# Side-chain swaps in a minibinder against PTS transporter subunit EIIB

The target is the PTS transporter subunit EIIB from Bacillota.

Target sequence: MTNQVLASTILEKVGGKENVKSVTHCMTRLRFSLIEIEKANQDELKAMNEIMGVVYKGGQFQLIIGPQVTNLYDEVMQLLPNQDKLQEEHCKIKE

Starting binder sequence: SKKFLLELLILYDDDEIYEIGMKNGYSEKDSKEYILKYAQFLSELKKKFPEDYDEEEMIKIFIKEFEKFMKKNPKFESVFYILLFQ

Structure prediction before any mutation:
């Protein structure tokens, strides 16, 4: 599955791009702040081979992707509407 | 259960794993390397765990993969144990 298709699939399964307040990443994890957490289909995300785990922690919906996360993040950002006001959610290590 | 065991293994995020590595005398480079190696370890567990819950089989698979990890990555033994047992 390409990162473009994977990003689009992930956005659908987290409840659509309108359900995303912000997105950031660390070295291996894609981290979503969602408007309505219950719209995310955790079971379907956990079933995807590209996702090693799903965690809700610290108000974030986190997907464990592995070393490809930066490329996936870039594709997710391309699909999100206007990002003028991304939250400052600091991950200390990104790479 | 399969879900419960995996949830314990992913309790710490990358920043927390990094801080534990740095606190325990690992270089920044090695702390980051551990994060990537741990993600690989999780991937192998996910591939090999049975579809039906079988705690005994899951523990056997975990022990086998843990031993493989330690053999390949002996320098990370301390940080791996800290993350497992908190």
């Amino acid at each position: 599955m390409t990162n473009q298709v994977l990003a689009s699939t992930i956005l659908e399964k987290v409840g659509g791009k309108e359900n995303v307040k912000s997105v950031t990443h660390c070295m291996t994890r894609l981290r979503f702040s969602l408007i309505e957490i219950e719209k995310a289909n955790q079971d379907e995300l956990k079933a995807m081979n590209e996702i090693m785990g799903v965690v809700y922690k610290g108000g974030q919906f986190q997907l464990i992707i592995g070393p490809q996360v930066t490329n996936l993040y870039d594709e997710v950002m391309q699909l999100l509407p206007n990002q003028d006001k991304l939250q400052e959610e600091h991950c200390k290590i990104k790479e | 259960s399969k879900k419960f065991l995996l949830e314990l293994l992913i309790l710490y995020d990358d920043d927390e794993i990094y801080e534990i590595g740095m606190k325990n005398g690992y270089s920044e480079k090695d702390s980051k390397e551990y994060i990537l190696k741990y993600a690989q370890f999780l991937s192998e567990l996910k591939k090999k765990f049975p579809e039906d819950y079988d705690e005994e089989e899951m523990i056997k698979i975990f022990i086998k993969e843990f031993e493989k990890f330690m053999k390949k990555n002996p320098k990370f033994e301390s940080v791996f144990y800290i993350l497992l047992f908190q």

The structures and binding effects described here, however plausible, are computed predictions rather than measurements.

## Mutant 1

With glutamine in place of the binder's Leu11, predicted affinity for the target is gained. This first-helix position hydrogen-bonds to target Lys57 through its backbone, and the bond survives the swap. Farther away, binder Lys46 picks up packing against target Ile51, but nothing local explains the gain. This mutant becomes the parent sequence.

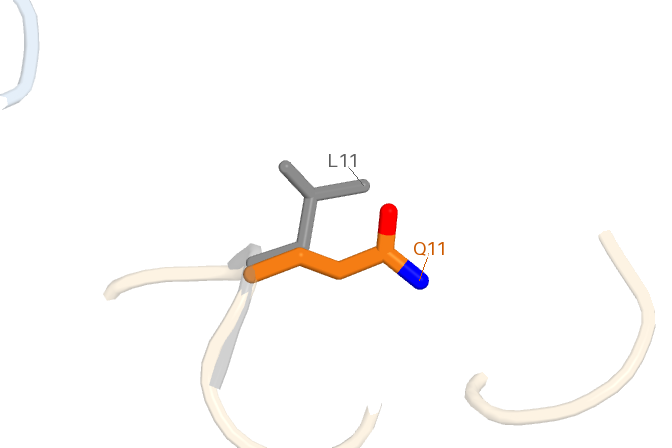
Glutamine (orange) in place of binder Leu11 (gray), with no target residue, otherwise shown in blue, near enough to draw. These views use one predicted model apiece and draw its polar contacts as dashes; only those that persist from model to model count as bonds in the text.

## Mutant 2

The mutant with valine in place of Glu7 and tyrosine in place of Asp14 is predicted to bind far less tightly than the parent sequence, and cannot be placed reliably on the target. Binder Glu7 has no lasting contact in the parent. Asp14, in the second helix, nestles against target Cys26 and hydrogen-bonds to the backbone of Met27 and Thr28 and to the Thr28 side chain. A bulky ring probably cannot mimic that small carboxylate, though the two swaps are not separated.

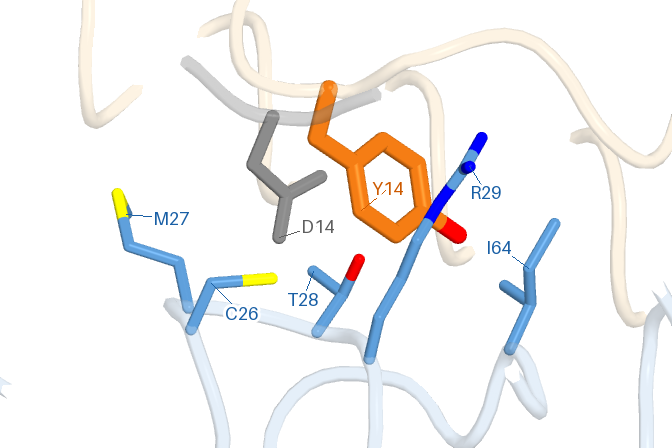
Tyrosine in place of binder Asp14, overlaid on the parent's pose beside target Cys26, Met27, Thr28 and Arg29.

## Mutant 3

Judged against the parent sequence, glutamine in place of Asp14, valine in place of Leu36 and aspartate in place of Lys46 confer greatly diminished predicted binding. No trustworthy complex emerges. Besides the Asp14 network, the swaps put two third-helix contacts at risk: Leu36 against target Met27 and Pro67, and binder Lys46 bonded to the backbone of target Lys46, Met48 and Ile51. Aspartate cannot donate hydrogen bonds to backbone carbonyls as lysine does, but any of the three swaps could contribute.

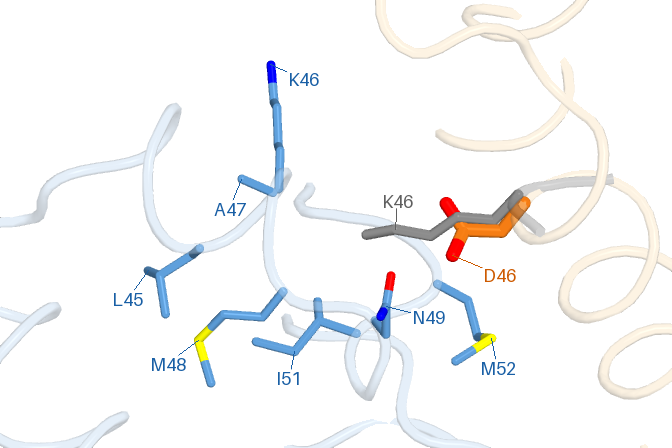
Aspartate in place of binder Lys46, overlaid on the parent's pose near target Lys46, Met48, Asn49 and Ile51.

## Mutant 4

With serine in place of Ile10, modelled binding suffers badly, and the binder's placement becomes uncertain. In the parent, this first-helix isoleucine covers target Gly53, Val55 and Ile64 while its backbone bonds to Arg29. Serine is too small and polar to cover that patch, which appears to matter in this sequence.

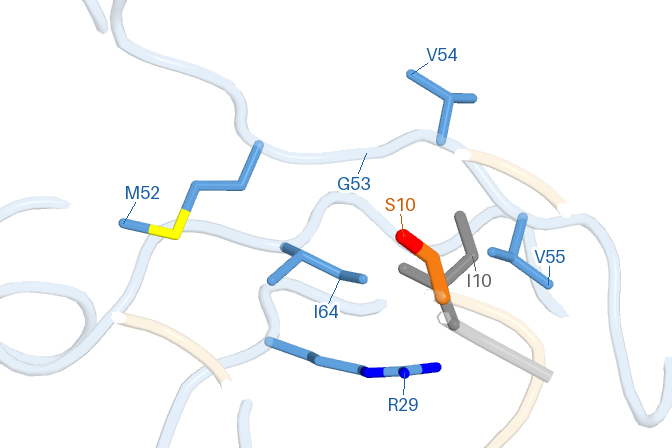
Serine in place of binder Ile10, with target Arg29, Gly53, Val55 and Ile64.

## Mutant 5

As a result of histidine in place of Tyr12, glycine in place of Asp14 and aspartate in place of Glu16, much predicted affinity is lost. There is no dependable pose to inspect. Glycine removes the side chain that engages target Met27 and Thr28, and shortening Glu16 may strain its salt bridge to target Lys57. The loop residue Tyr12 binds target Arg29 through its backbone, making it a less obvious suspect.

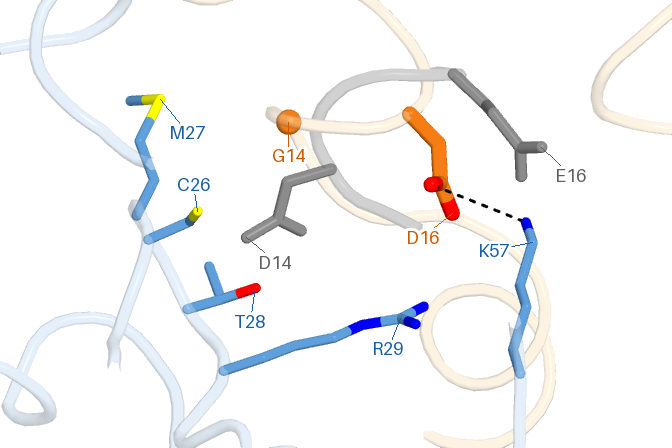
Glycine and aspartate in place of binder Asp14 and Glu16, with target Cys26 through Arg29 and Lys57.

## Mutant 6

The complex carrying serine in place of Ile10 and tyrosine in place of Leu36 is computed to be tighter than that of the parent sequence. Ser10 keeps the backbone bond to target Arg29 but gives up the hydrophobic packing. Tyr36 retains target Met27 and Pro67 and also reaches Thr28. Binder Asp13 trades packing against target Arg29 for a salt bridge and gains a hydrogen bond to Gln62, while binder Lys3 settles against target Lys46.

Since the serine alone fares badly, the rescue belongs to the tyrosine, whose broad ring plausibly steadies the complex. Both swaps are carried forward.

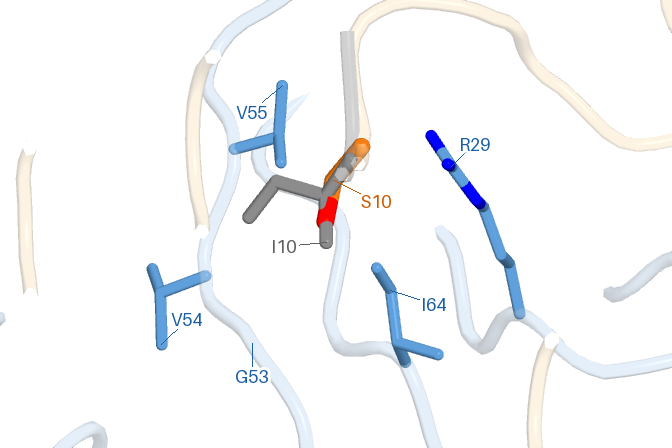
Serine in place of binder Ile10, facing target Arg29, Gly53, Val54, Val55 and Ile64.

## Mutant 7

Relative to the new parent sequence, glutamine in place of Tyr12, tyrosine in place of Lys32 and leucine in place of Lys46 confer much weaker predicted binding, with no convincing docked arrangement. In the parent, binder Lys32 lies across target Met27 and Ile93 and bonds to the backbone of Lys94. Both replaced lysines thus engage target main chain, and losing their amino groups is a likely, though unisolated, cause.

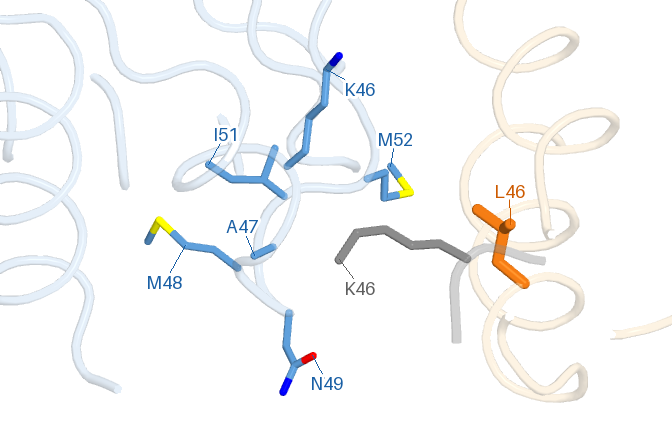
Leucine in place of binder Lys46, near target Lys46, Met48, Ile51 and Met52.

## Mutant 8

With leucine in place of Tyr18 and phenylalanine in place of Ser43, expected binding suffers greatly. Both positions keep their target partners, Ile93 for position 18 in the second helix and Met52 for position 43 in the third. However, binder Asp14 and Asp15 lose hydrogen bonds to the backbone of target Arg29 and Lys92, respectively. The altered bulk may nudge the acidic residues out of position.

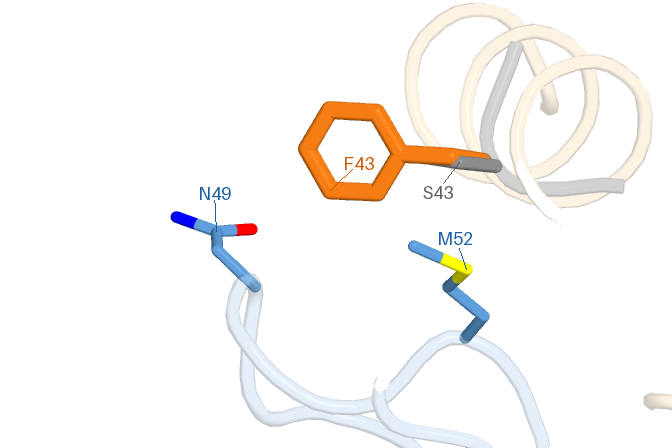
Phenylalanine in place of binder Ser43, beside target Asn49 and Met52.

## Mutant 9

As a result of alanine in place of Ser31, predicted affinity is lost. Neither residue at this third-helix position makes a persistent contact with the target, so the interface does not explain the result.

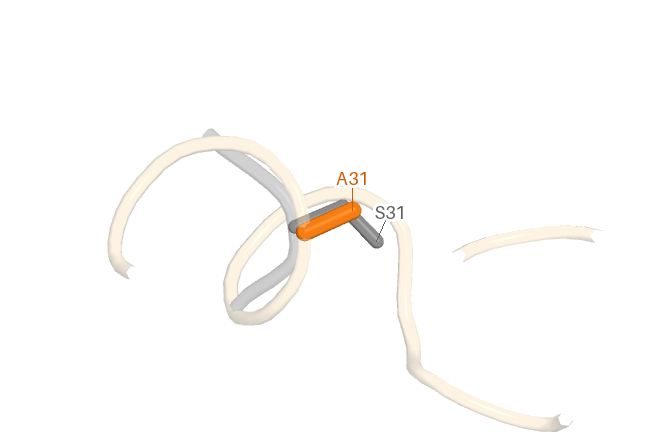
Alanine in place of binder Ser31, with no target residue close enough to show.

## Mutant 10

The mutant with lysine in place of Glu7 and alanine in place of Ser43 is modelled to bind far less tightly than the parent sequence. Glu7 by now forms a salt bridge with target Lys46, and reversing the charge abolishes it. Binder Lys3, Asp13 and Asp14 also lose interactions with target Lys46, Arg29 and Met27, respectively. Ala43 still rests on target Met52, so the charge reversal seems the likelier cause.

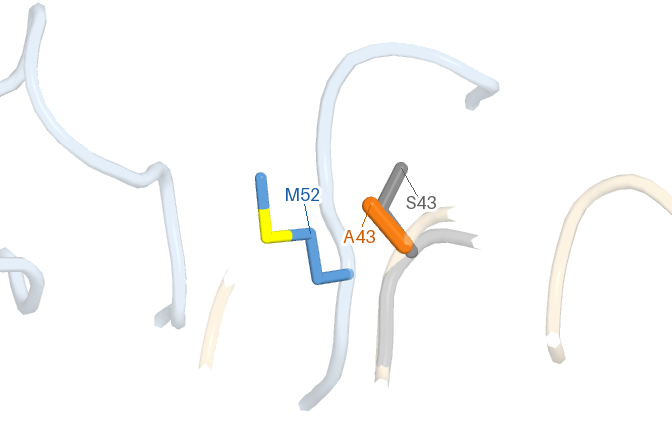
Alanine in place of binder Ser43, next to target Met52.

## Mutant 11

Compared with the parent sequence, aspartate in place of Glu7 and methionine in place of Glu16 confer sharply diminished predicted binding. Asp7 preserves the bridge to target Lys46, but neutral Met16 only grazes target Lys57. Binder Asp13 now pairs with that lysine and loses its bonds to target Arg29 and Gln62, and binder Lys3 leaves target Lys46. Perhaps Glu16 normally satisfies Lys57, freeing Asp13 for its other partners.

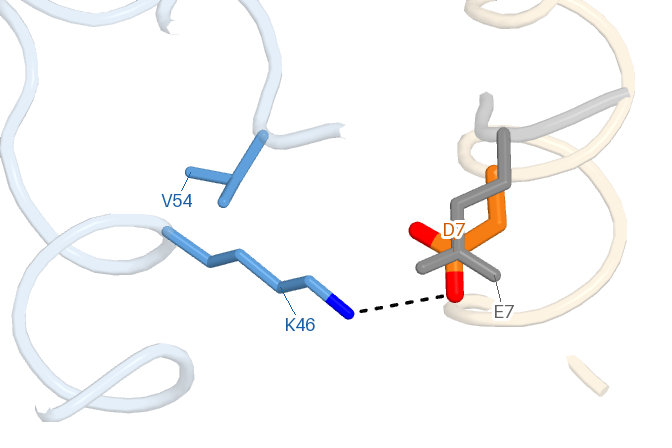
Aspartate in place of binder Glu7, with target Lys46 and Val54.

## Mutant 12

With leucine in place of Ala39, aspartate in place of Ser43 and methionine in place of Lys46, computed binding suffers. Along the third helix, Leu39 extends its packing from target Thr28 to Met52 and Ile64, and Asp43 stays against Met52. Met46, however, loses the lysine's grip on the target backbone, and binder Asp13, Asp14 and Asp15 also shed contacts. These losses apparently outweigh the added packing.

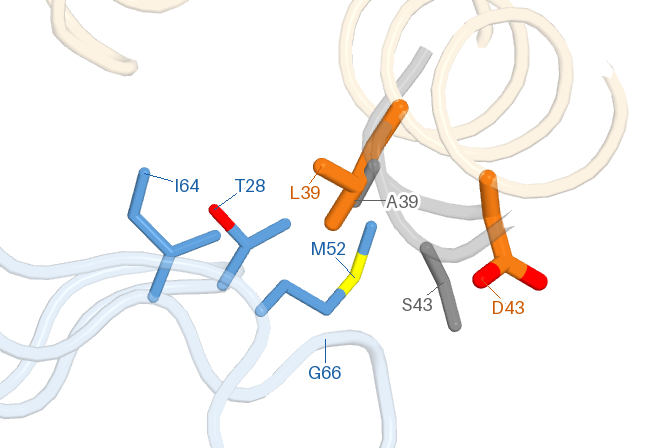
Leucine and aspartate in place of binder Ala39 and Ser43, with target Thr28, Met52 and Ile64.

## Mutant 13

As a result of leucine in place of Lys3 and valine in place of Ala39, affinity is predicted to rise. Val39 keeps target Thr28 and reaches Ile64, which binder Ile10 once covered. Leu3, in the N-terminal loop, still leans on target Lys46 but no longer brings a like charge to it. Either swap could help, and both join the parent sequence.

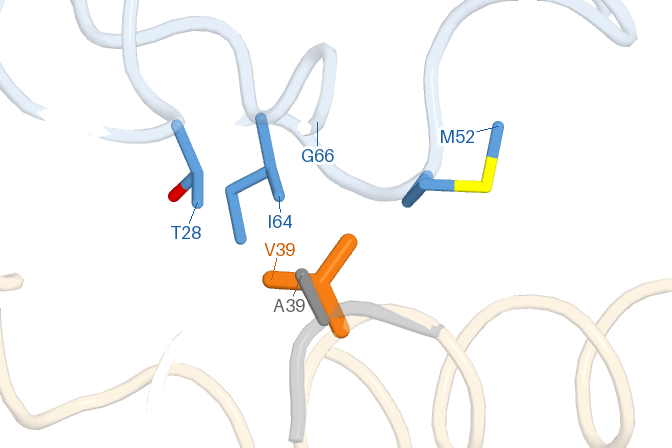
Valine in place of binder Ala39, among target Thr28, Met52, Ile64 and Gly66.

## Mutant 14

The mutant with glutamate in place of Asp15, alanine in place of Ser43 and glutamine in place of Met58 is expected to bind more tightly than the parent sequence. Glu15, in the second helix, keeps the salt bridge to target Arg31 and the contacts with Lys92, and its longer chain also meets Ile93. Ala43 remains on target Met52, while Gln58 in the fourth helix has no steady partner. At target Arg29, binder Asp13 gains packing and Asp14 loses a hydrogen bond. The glutamate's reach is an attractive explanation, but it is not tested alone. All three swaps are kept.

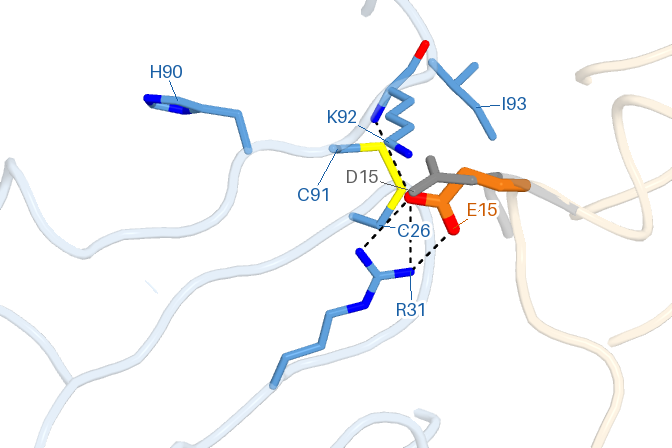
Glutamate in place of binder Asp15, with target Arg31, Cys91, Lys92 and Ile93.

## Mutant 15

Judged against the parent sequence, glutamine in place of Leu6, aspartate in place of Glu7 and glutamate in place of Asp14 confer diminished predicted binding. Gln6, in the first helix, gains a hydrogen bond to the backbone of target Val54, and Glu14 maintains the bonds to target Met27 and Thr28. Yet Asp7 this time misses target Lys46, and binder Ser10 and Asp13 both let go of target Arg29. Side-chain length seems to matter even when charge is conserved.

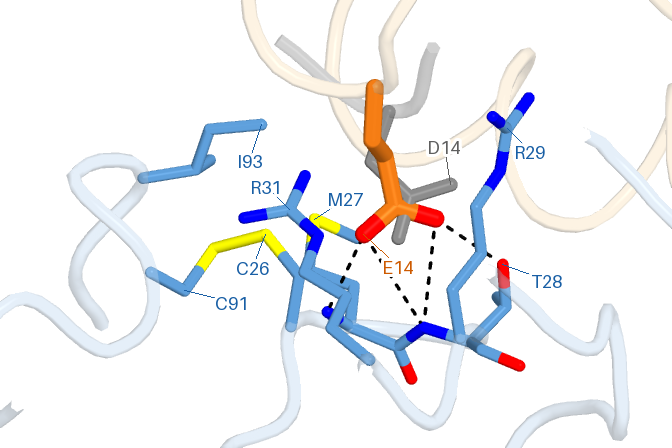
Glutamate in place of binder Asp14, beside target Cys26 through Arg29 and Arg31.

## Mutant 16

With asparagine in place of Leu3 and lysine in place of Tyr12, predicted binding is essentially unaffected. Leu3 by now only brushes target Lys46, so little is lost when Asn3 makes no stable contact. Lys12 keeps the main-chain bond to target Arg29, which presumably asks little of the side chain. The parent sequence is retained.

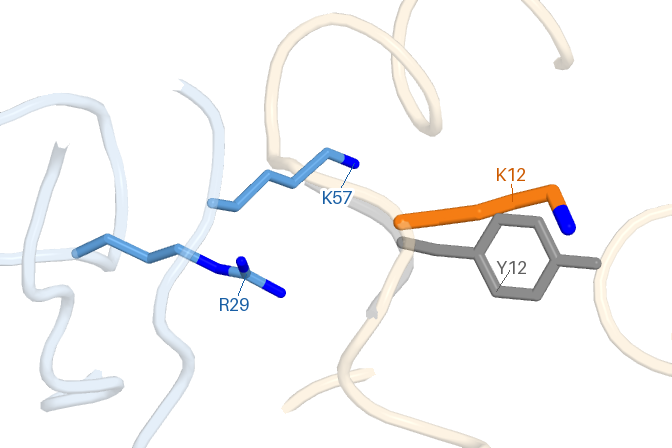
Lysine in place of binder Tyr12, near target Arg29 and Lys57.

## The final design and what the target wants

The best design is mutant 14, predicted to bind far better than the start and with a confidently modelled interface. It differs from the starting binder by Leu3, Ser10, Gln11, Glu15, Tyr36, Val39, Ala43 and Gln58.

Final binder sequence: SKLFLLELLSQYDDEEIYEIGMKNGYSEKDSKEYIYKYVQFLAELKKKFPEDYDEEEQIKIFIKEFEKFMKKNPKFESVFYILLFQ

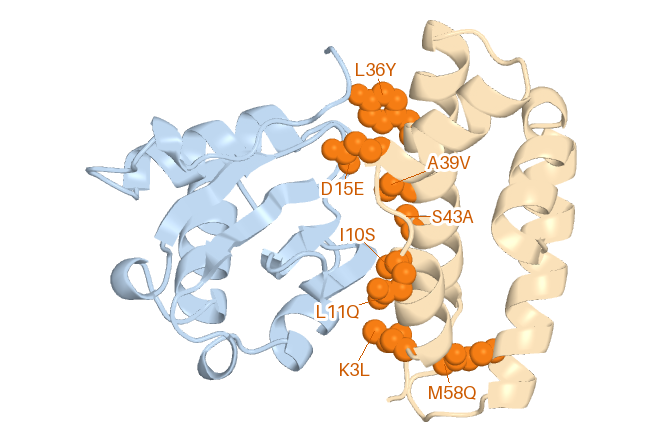
The final complex, with the target pale blue, the binder pale orange and the changed side chains as orange spheres.

The predictions favor acidic binder residues facing the target's basic ones: Glu7 against Lys46, Asp13 against Arg29 and Arg31, Glu15 against Arg31, and Glu16 against Lys57. They also favor a compact aspartate at binder position 14 to hydrogen-bond with target Met27 and Thr28. Binder positions 10 to 12 bond through their backbone and allow some variety, although serine at 10 is tolerated here only alongside Tyr36.

On the binder's third helix, the predictions favor tyrosine at 36 over target Met27, Thr28 and Pro67, a modest hydrophobic residue at 39 reaching Ile64, and a small one at 43 against Met52. Lysines at 32 and 46 supply hydrogen bonds to the target's backbone.

The warnings come mostly from combined swaps and are less certain, but the models argue against replacing binder Asp14 or Lys46, reversing the charge at 7, neutralizing 16, or putting a bulky ring at 43.